The target was a bacterial microcompartment domain-containing protein from Eubacteriales, possibly just one domain of it: MALGFLECAGYGTALYAMDHACKAADIRIVGIDTINSKDSSAIIPLTVQVKFEGSVDDVRIGCIAARDAALMFNDPKDVLAELIEGPYGGTNLLSLITKVP

The starting antibody Fv, with heavy (HC) and light (LC) chains each numbered sequentially: VH: DVQLQESGPSLVKPSQTLSLTCSVTGDSIYLYSASWIRKFPGNRLEYMGYVISESYTEYNPSLKSRISITRDTSKNQYYLDLNSVTTEDTATYYCANGVDLYWGQGTLVTVSA VL: DIVLTQSPATLSVTPGNSVSLSCRASQSVSTLLHWYQQKSHESPRLLIKAASIRESGIPSRFSGSGSGTDFTLSINSVETEDFGMYFCQQLFELPFTFGGGTKLEIK

The two are predicted to dock like this:
């Protein structure tokens, strides 16, 4: 079991990315967080973080599909996809989902 | 910064297998996909296919009977194999990633007897 | 396969003037279309992604518009470094096909 993570700019981009990821792999979305950017400037002030779970292979495919989809609309510097392999699962996933720095 | 570089033979005989390597520096390929694209003489571009993992590839239907795209994450490399080549496979071959955002320099392959 | 038809095949322009390049798809590709520039002996350079989003580092004189089947790349006040080939690519469905290209050349 693994936890996947996508960070990108804008809620519309996040939905597009996760739609593609869910079509590419058997994953389940377990959390969506938003972070208001105070720094900027720019056109899109909102950072969106999505957490999802599944087998290691499914989460890896999901991360790649989500990143590719987000890159259609986001600058590469605003897109992050990560995979965390958890030997125990559930408890660790909850702590990752609920942490906000 | 991610960089891609194609390598392999510049000359292949008809009926042989064309084998190319795409070497990636600047980041691990573990969570990335890659595409192979070729440009024929006369400036026509053809999308050949892409790889996410050993279990997830998609190929251009026109090539699917003779193409294989693979990767080796320990070497940080992608591979293209094109079987049973003819002179019509003469082209410049590119690898790319990031929804075709970052392209390698390309390598010219000539198929000639 | 989705066919992308680029027109004109060749476009001659005096530096300083503005031009528009057309890409027409045989079926809707939504906004999932990239524009590339390719100069002799170079790899393609991404200019515009998703029909209208200028890639980082691309001069503001380049812009893209359109959705569905009709797409336009506009270059305001063409500079001498802009001459070369321009391609569109759809990323709506596999295979992700390319247009035949437009050559931009000095008049």
């Amino acid at each position: 079991m693994a936890l996947g993570f996508l960070e990108c700019a804008g809620y519309g981009t996040a939905l597009y990315a996760m739609d593609h990821a869910c079509k590419a792999a058997d994953i389940r979305i377990v959390g969506i967080d938003t972070i208001n950017s105070k720094d900027s400037s720019a056109i899109i002030p909102l950072t969106v973080q999505v957490k999802f779970e599944g087998s290691v292979d499914d989460v890896r495919i999901g991360c790649i599909a989500a990143r590719d989809a987000a890159l259609m609309f986001n600058d590469p510097k605003d897109v992050l996809a990560e995979l965390i392999e958890g030997p125990y699962g559930g408890t660790n996933l909850l702590s990752l989902i609920t942490k906000v720095p | 910064d991610v960089q891609l570089q194609e390598s392999g033979p510049s000359l292949v005989k008809p009926s042989q297998t064309l084998s190319l390597t795409c070497s990636v520096t600047g980041d691990s390929i573990y969570l990335y996909s890659a595409s192979w694209i070729r440009k024929f003489p006369g400036n026509r571009l053809e999308y050949m296919g892409y790889v996410i993992s050993e279990s997830y590839t998609e190929y251009n239907p026109s090539l699917k009977s003779r193409i294989s795209i693979t990767r080796d994450t320990s070497k940080n490399q992608y591979y293209l194999d094109l079987n049973s080549v003819t002179t019509e496979d003469t082209a410049t071959y590119y690898c790319a990633n990031g929804v075709d955002l970052y392209w390698g320099q390309g390598t010219l392959v000539t198929v000639s007897a | 396969d989705i066919v992308l038809t680029q027109s004109p095949a060749t476009l001659s322009v005096t530096p300083g003037n503005s031009v528009s390049l057309s890409c027409r798809a045989s079926q809707s590709v939504s906004t999932l279309l990239h524009w590339y520039q390719q100069k002799s002996h170079e790899s393609p350079r991404l200019l515009i992604k998703a029909a209208s989003i200028r890639e980082s580092g691309i001069p503001s004189r380049f812009s893209g518009s359109g959705s569905g089947t009709d797409f336009t790349l506009s270059i305001n006040s063409v500079e001498t470094e802009d001459f070369g080939m321009y391609f569109c690519q759809q990323l709506f469905e596999l295979p992700f096909t390319f247009g035949g290209g437009t050559k931009l050349e000095i008049k």

Every structure here was computed, and every verdict on binding came from a prediction of interface quality rather than from a measurement.

Trial 1 made the framework substitution LC K49W. The lysine had hydrogen-bonded to the backbone of target L71 and N74 and rested against target M72. The result was a predicted loss, so the starting design remained the parent, the design on which each trial was built and against which it was judged. The variant could not be placed on the target with confidence. A lysine can reach backbone carbonyls with its flexible chain and terminal amine, and a rigid indole probably could not do the same.

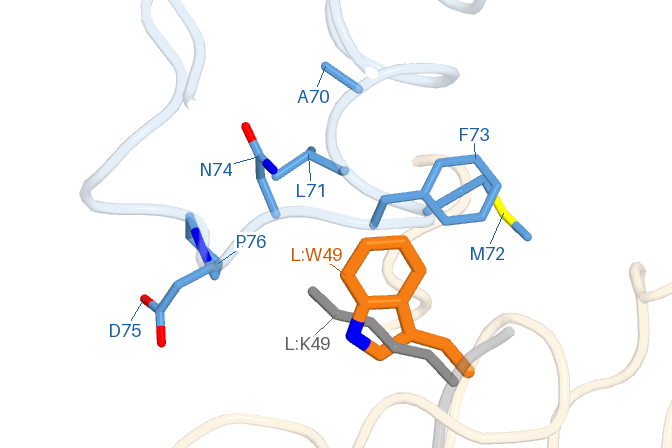
LC K49W laid onto the parent's pose near target L71, M72 and N74, with the old side chain gray, the new one orange and target residues blue. Each close-up shows one of several predicted models, with close polar atoms joined by dashes; a bond that most other predictions lack is treated as absent in the text.

Trial 2 combined HC Y32V, S33R, Y56W and V99R. HC Y32 had lain against target R67, HC S33 had hydrogen-bonded to target D68, HC Y56 had covered target A24 and I61, and HC V99 had touched target D68 and M72. A large predicted loss followed, and no reliable pose emerged. Arginines near an aspartate might seem attractive, but these replaced much smaller residues and may not have fitted. No single substitution could be blamed.

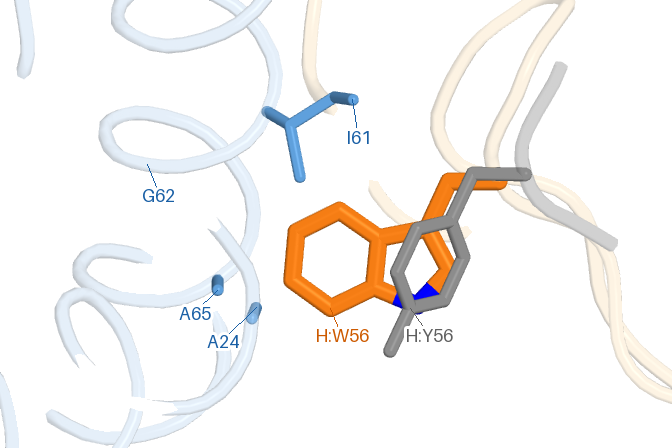
HC Y56W laid onto the parent's pose beside target A24 and I61.

Trial 3 paired HC Y56F in CDR-H2 with LC S56R in CDR-L2. The tyrosine had packed against target A24 and I61, while the serine had only grazed target D75. The pair brought a large predicted loss and left the binding mode uncertain. Either the missing hydroxyl or the added bulk and charge could have mattered, but the parent's contacts offered no clear explanation.

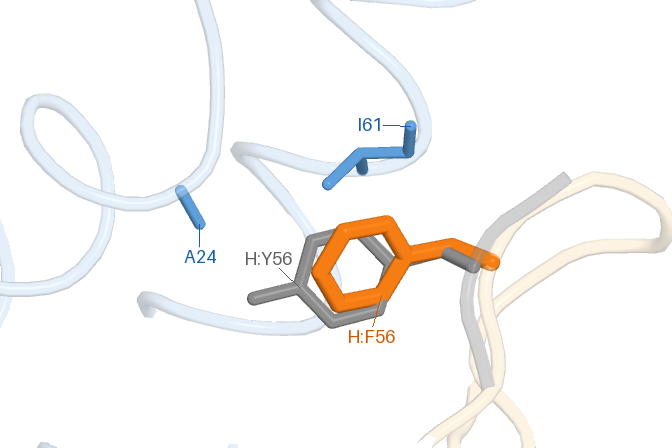
HC Y56F laid onto the parent's pose next to target A24 and I61.

In trial 4, HC Y30F, Y32H and S55L came together with LC K49I. HC Y30 and Y32 had leaned on target R60 and R67 respectively, HC S55 had brushed target I61, and LC K49 had bonded to the backbone of target L71 and N74. The predicted loss was large, with no dependable model of the complex. An isoleucine side chain cannot form the lysine's hydrogen bonds, a plausible cause, although the HC substitutions may also have contributed.

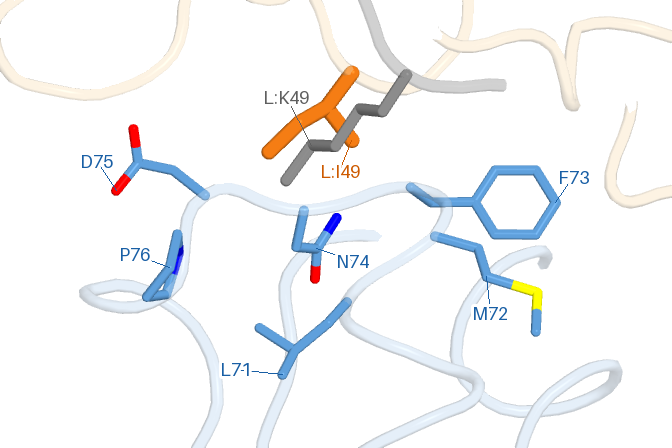
LC K49I with target residues L71 through P76.

Trial 5 introduced HC L101R and Y102D in CDR-H3, along with LC H34L and S56E. HC L101 had packed against target L71 and LC H34 against target M72, while HC Y102 and LC S56 had lightly touched target P76 and D75 respectively. This set produced a large predicted loss and no trustworthy pose. Charges beside nonpolar residues, or a glutamate near target D75, could each have been unfavorable, but the trial did not separate them.

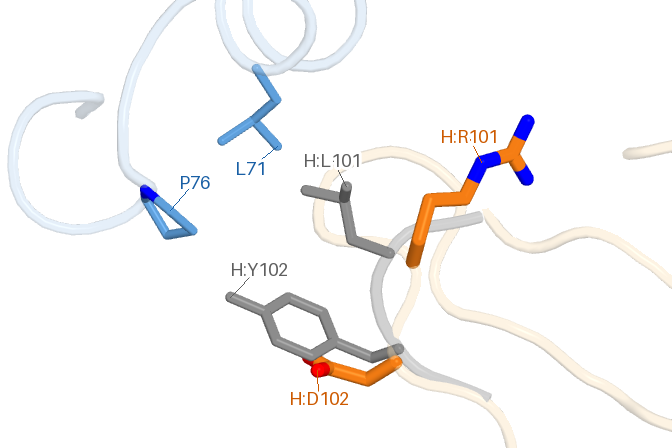
HC L101R and Y102D laid onto the parent's pose near target L71 and P76.

Trial 6 tested LC K49F alone, replacing the lysine that lay along target M72 and bonded to the backbone of target L71 and N74. It gave a large predicted loss, and the complex could not be modelled confidently. A phenyl ring can pack against methionine but has no donor for backbone carbonyls. Together with the tryptophan and isoleucine variants, this suggested that hydrophobic bulk was a poor exchange for a long, polar side chain here.

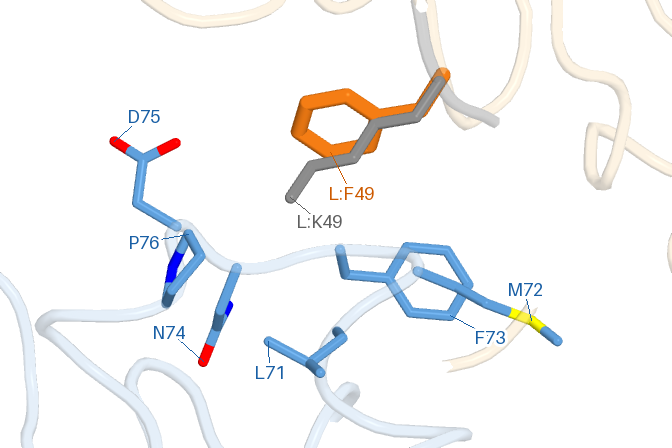
LC K49F beside target L71, M72 and N74.

Trial 7 was HC S53G, at a CDR-H2 serine that had only skimmed target R60 and I61. The outcome was a large predicted loss, with the pose unresolved. Such faint contacts did not account for it. Glycine allows more backbone freedom, so it may have loosened the loop carrying HC I52 and Y56.

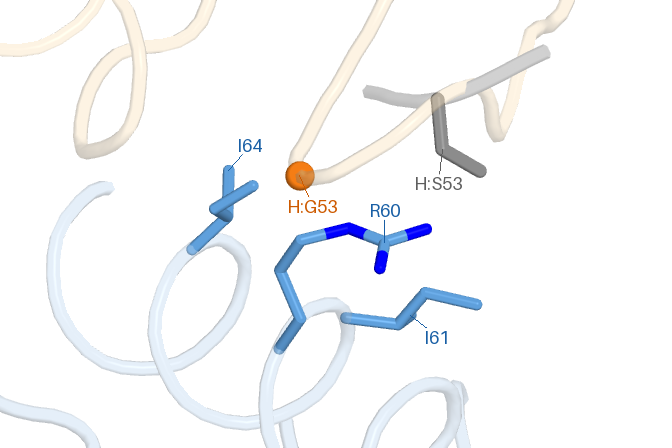
HC S53G laid onto the parent's pose near target R60, I61 and I64.

Trial 8 joined HC I52V to LC S56A. The isoleucine had sat against target I61 and I64, and the serine had been in marginal contact with target D75. Together they gave a predicted loss. The valine still reached both target isoleucines, the alanine made no lasting contact, and LC L32 picked up target Y16 and F73. The shorter valine may have filled its site less well, or the serine's hydroxyl may have been useful near the aspartate.

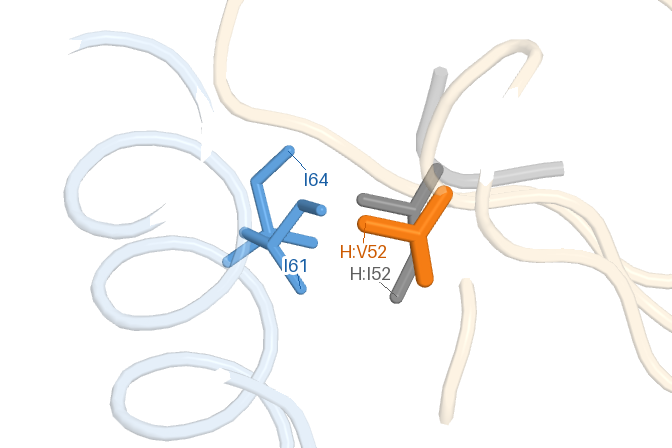
HC I52V against target I61 and I64.

Trial 9 made LC L32R in CDR-L1, where leucine had packed against target M72. The change incurred a large predicted loss, and no convincing pose was found. A charged guanidinium group was probably hard to accommodate on the largely nonpolar surface around target M72 and F73.

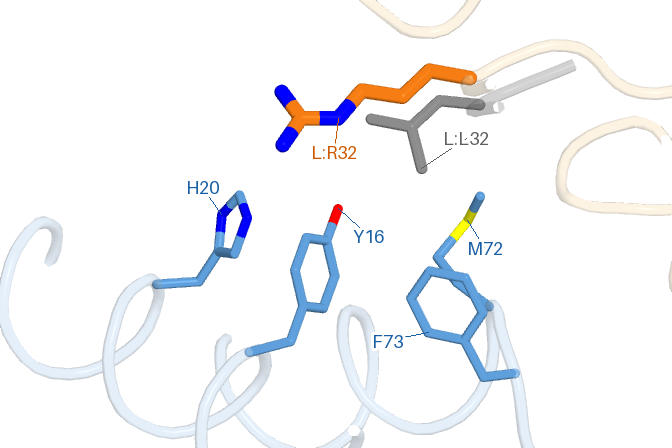
LC L32R laid onto the parent's pose among target Y16, H20, M72 and F73.

Trial 10 made HC L31W in CDR-H1, where leucine had touched target R60 and L83. This was a predicted gain, and the variant became the parent. The tryptophan kept the packing on target R60, gave up target L83 and formed a hydrogen bond to target R67 involving backbone. HC Y30 gained a backbone hydrogen bond with target R60, HC I52 reached target A65, and LC L32 reached target Y16, while HC V99 left target D68 and LC H34 left target M72. A broad indole suits an arginine's flat guanidinium group, and it may have seated the loop better along this helix.

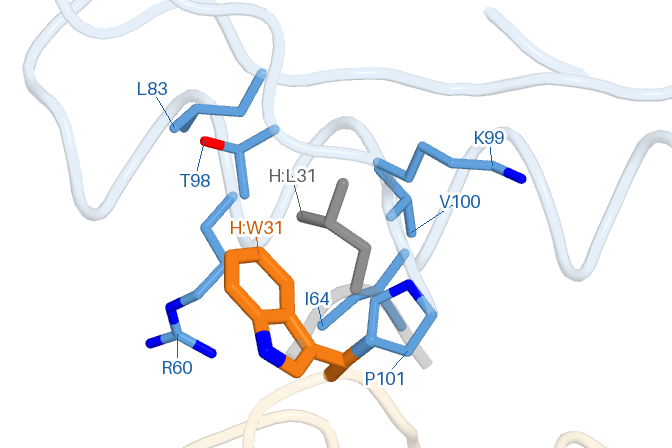
HC L31W with target R60, I64, L83 and T98 through P101.

Trial 11 changed both CDR3 loops, with HC V99A and LC L91F. Both old side chains had packed against target M72, and LC L91 also had a backbone hydrogen bond with target Y16. A predicted gain resulted, and both substitutions were carried forward. The alanine touched target L71, the phenylalanine packed against target M72 and F73, and LC H34 regained target M72. An aromatic ring plausibly suited the methionine and phenylalanine, and the smaller alanine may have made room, but neither was tested alone.

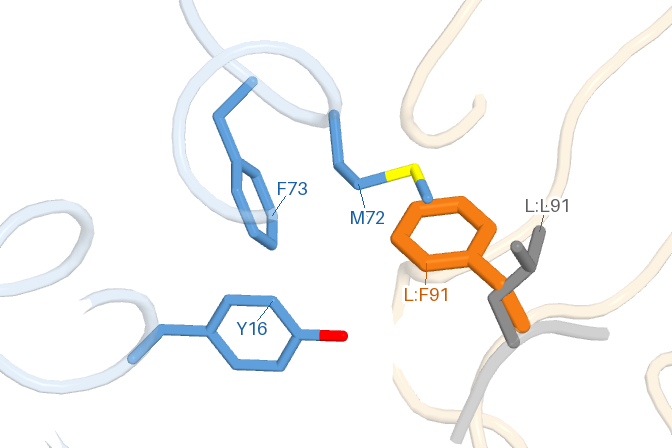
LC L91F beside target Y16, M72 and F73.

Trial 12 combined HC Y30G and Y56L. In the parent, HC Y30 had both packed against and hydrogen-bonded to target R60, and HC Y56 had rested on target A24. The prediction was a large loss. The binder adopted a different pose, in which the glycine had no stable contact and the leucine met target I29. The tyrosines had probably helped fix the original orientation, though their separate shares were unknown.

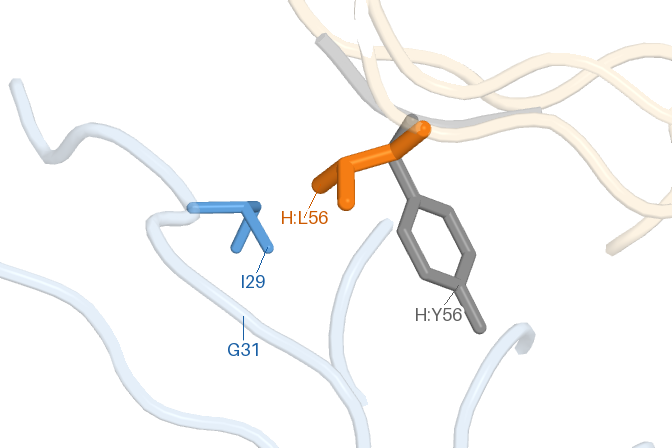
HC Y56L near target I29 and G31, with the old binder laid onto the new pose.

Trial 13 tried HC Y32M, replacing the ring that lay against target R67. The prediction was essentially unchanged, and the parent was kept. The methionine only brushed target I64 and R67, while HC Y56 added a contact with target K23. The aromatic ring at this position therefore appeared dispensable.

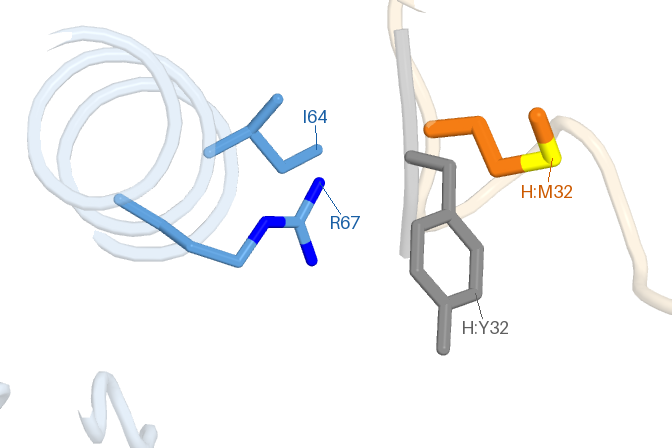
HC Y32M near target I64 and R67.

Trial 14 brought together HC Y30F and S33G with LC K49N and F91I. HC Y30 had packed and hydrogen-bonded at target R60, HC S33 had bonded to target D68, LC K49 had bonded to the backbone of target L71 and N74, and LC F91 had covered target M72 and F73. The combination suffered a large predicted loss and yielded no credible pose. It removed hydroxyls, shortened the lysine's reach and took away an aromatic ring, so several anchors may have weakened at once.

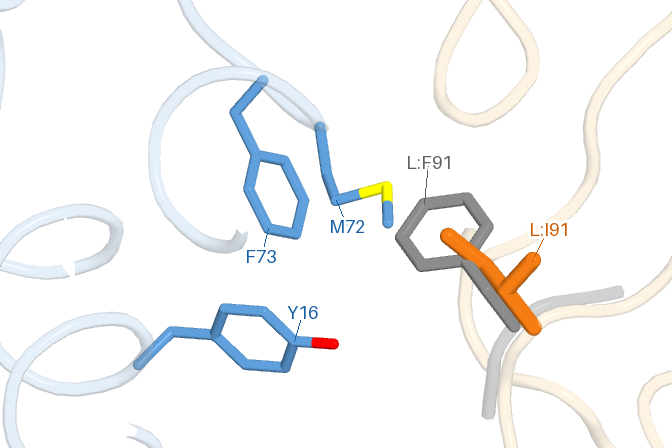
LC F91I laid onto the parent's pose by target Y16, M72 and F73.

Trial 15 combined HC Y32M and E58I with LC F92K and F96L. Only HC Y32, against target R67, had been in steady contact with the target. The set delivered a predicted gain and was kept in full. The methionine again just grazed target I64 and R67, the other new residues made no persistent contact, and HC L101 lost target L71. The contacts did not explain the gain. Since HC Y32M alone had been neutral, the other substitutions probably contributed, perhaps through loop shape or overall charge.

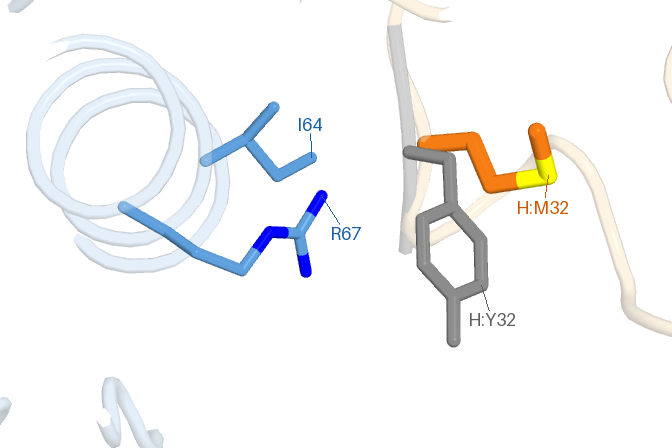
HC Y32M alongside target I64 and R67.

The trial 15 design was the best overall, with a confidently modelled interface and a large predicted gain over the start. It carried HC L31W, Y32M, E58I and V99A, together with LC L91F, F92K and F96L: VH: DVQLQESGPSLVKPSQTLSLTCSVTGDSIYWMSASWIRKFPGNRLEYMGYVISESYTIYNPSLKSRISITRDTSKNQYYLDLNSVTTEDTATYYCANGADLYWGQGTLVTVSA VL: DIVLTQSPATLSVTPGNSVSLSCRASQSVSTLLHWYQQKSHESPRLLIKAASIRESGIPSRFSGSGSGTDFTLSINSVETEDFGMYFCQQFKELPLTFGGGTKLEIK

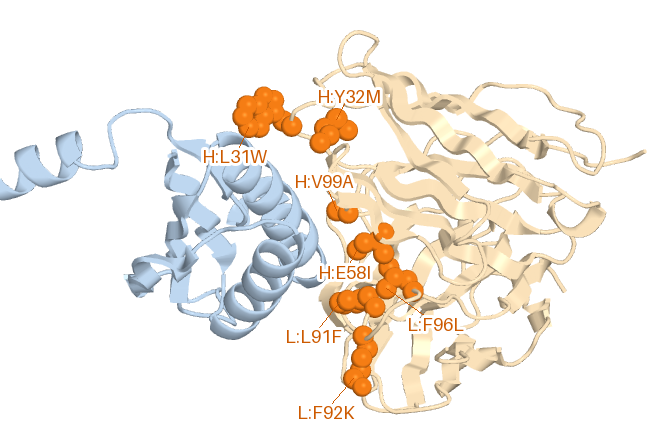
The whole final complex, with the target pale blue, the binder pale orange and side chains that differ from the start as orange spheres.

The predictions favored a binder that followed the target helix from R60 to F73, matching polar and nonpolar stretches in turn. At target R60 they favored aromatic residues, HC Y30 and W31, although HC R71 still placed a like charge nearby. Target D68 took hydrogen bonds from the hydroxyls of HC S33 and Y50. HC I52 supplied aliphatic packing on target I61, I64 and A65, and HC Y56 covered target A24. HC position 32 accepted either tyrosine or methionine.

Further along, the favored design set a small HC A99 against target L71 and an aromatic LC F91 against target Y16, M72 and F73. LC H34 also packed on target M72, and the nonpolar LC L32, A50 and I53 surrounded target F73. At the helix end, LC K49 bonded to the backbone of target L71 and N74, and LC S56 to target D75. The clearest things to avoid, on these predictions, were an aromatic replacement for LC K49, arginine at LC 32 and glycine at HC 53. Replacing HC Y30 or Y56, or adding charges to CDR-H3, was also disfavored, though only ever tested alongside other substitutions.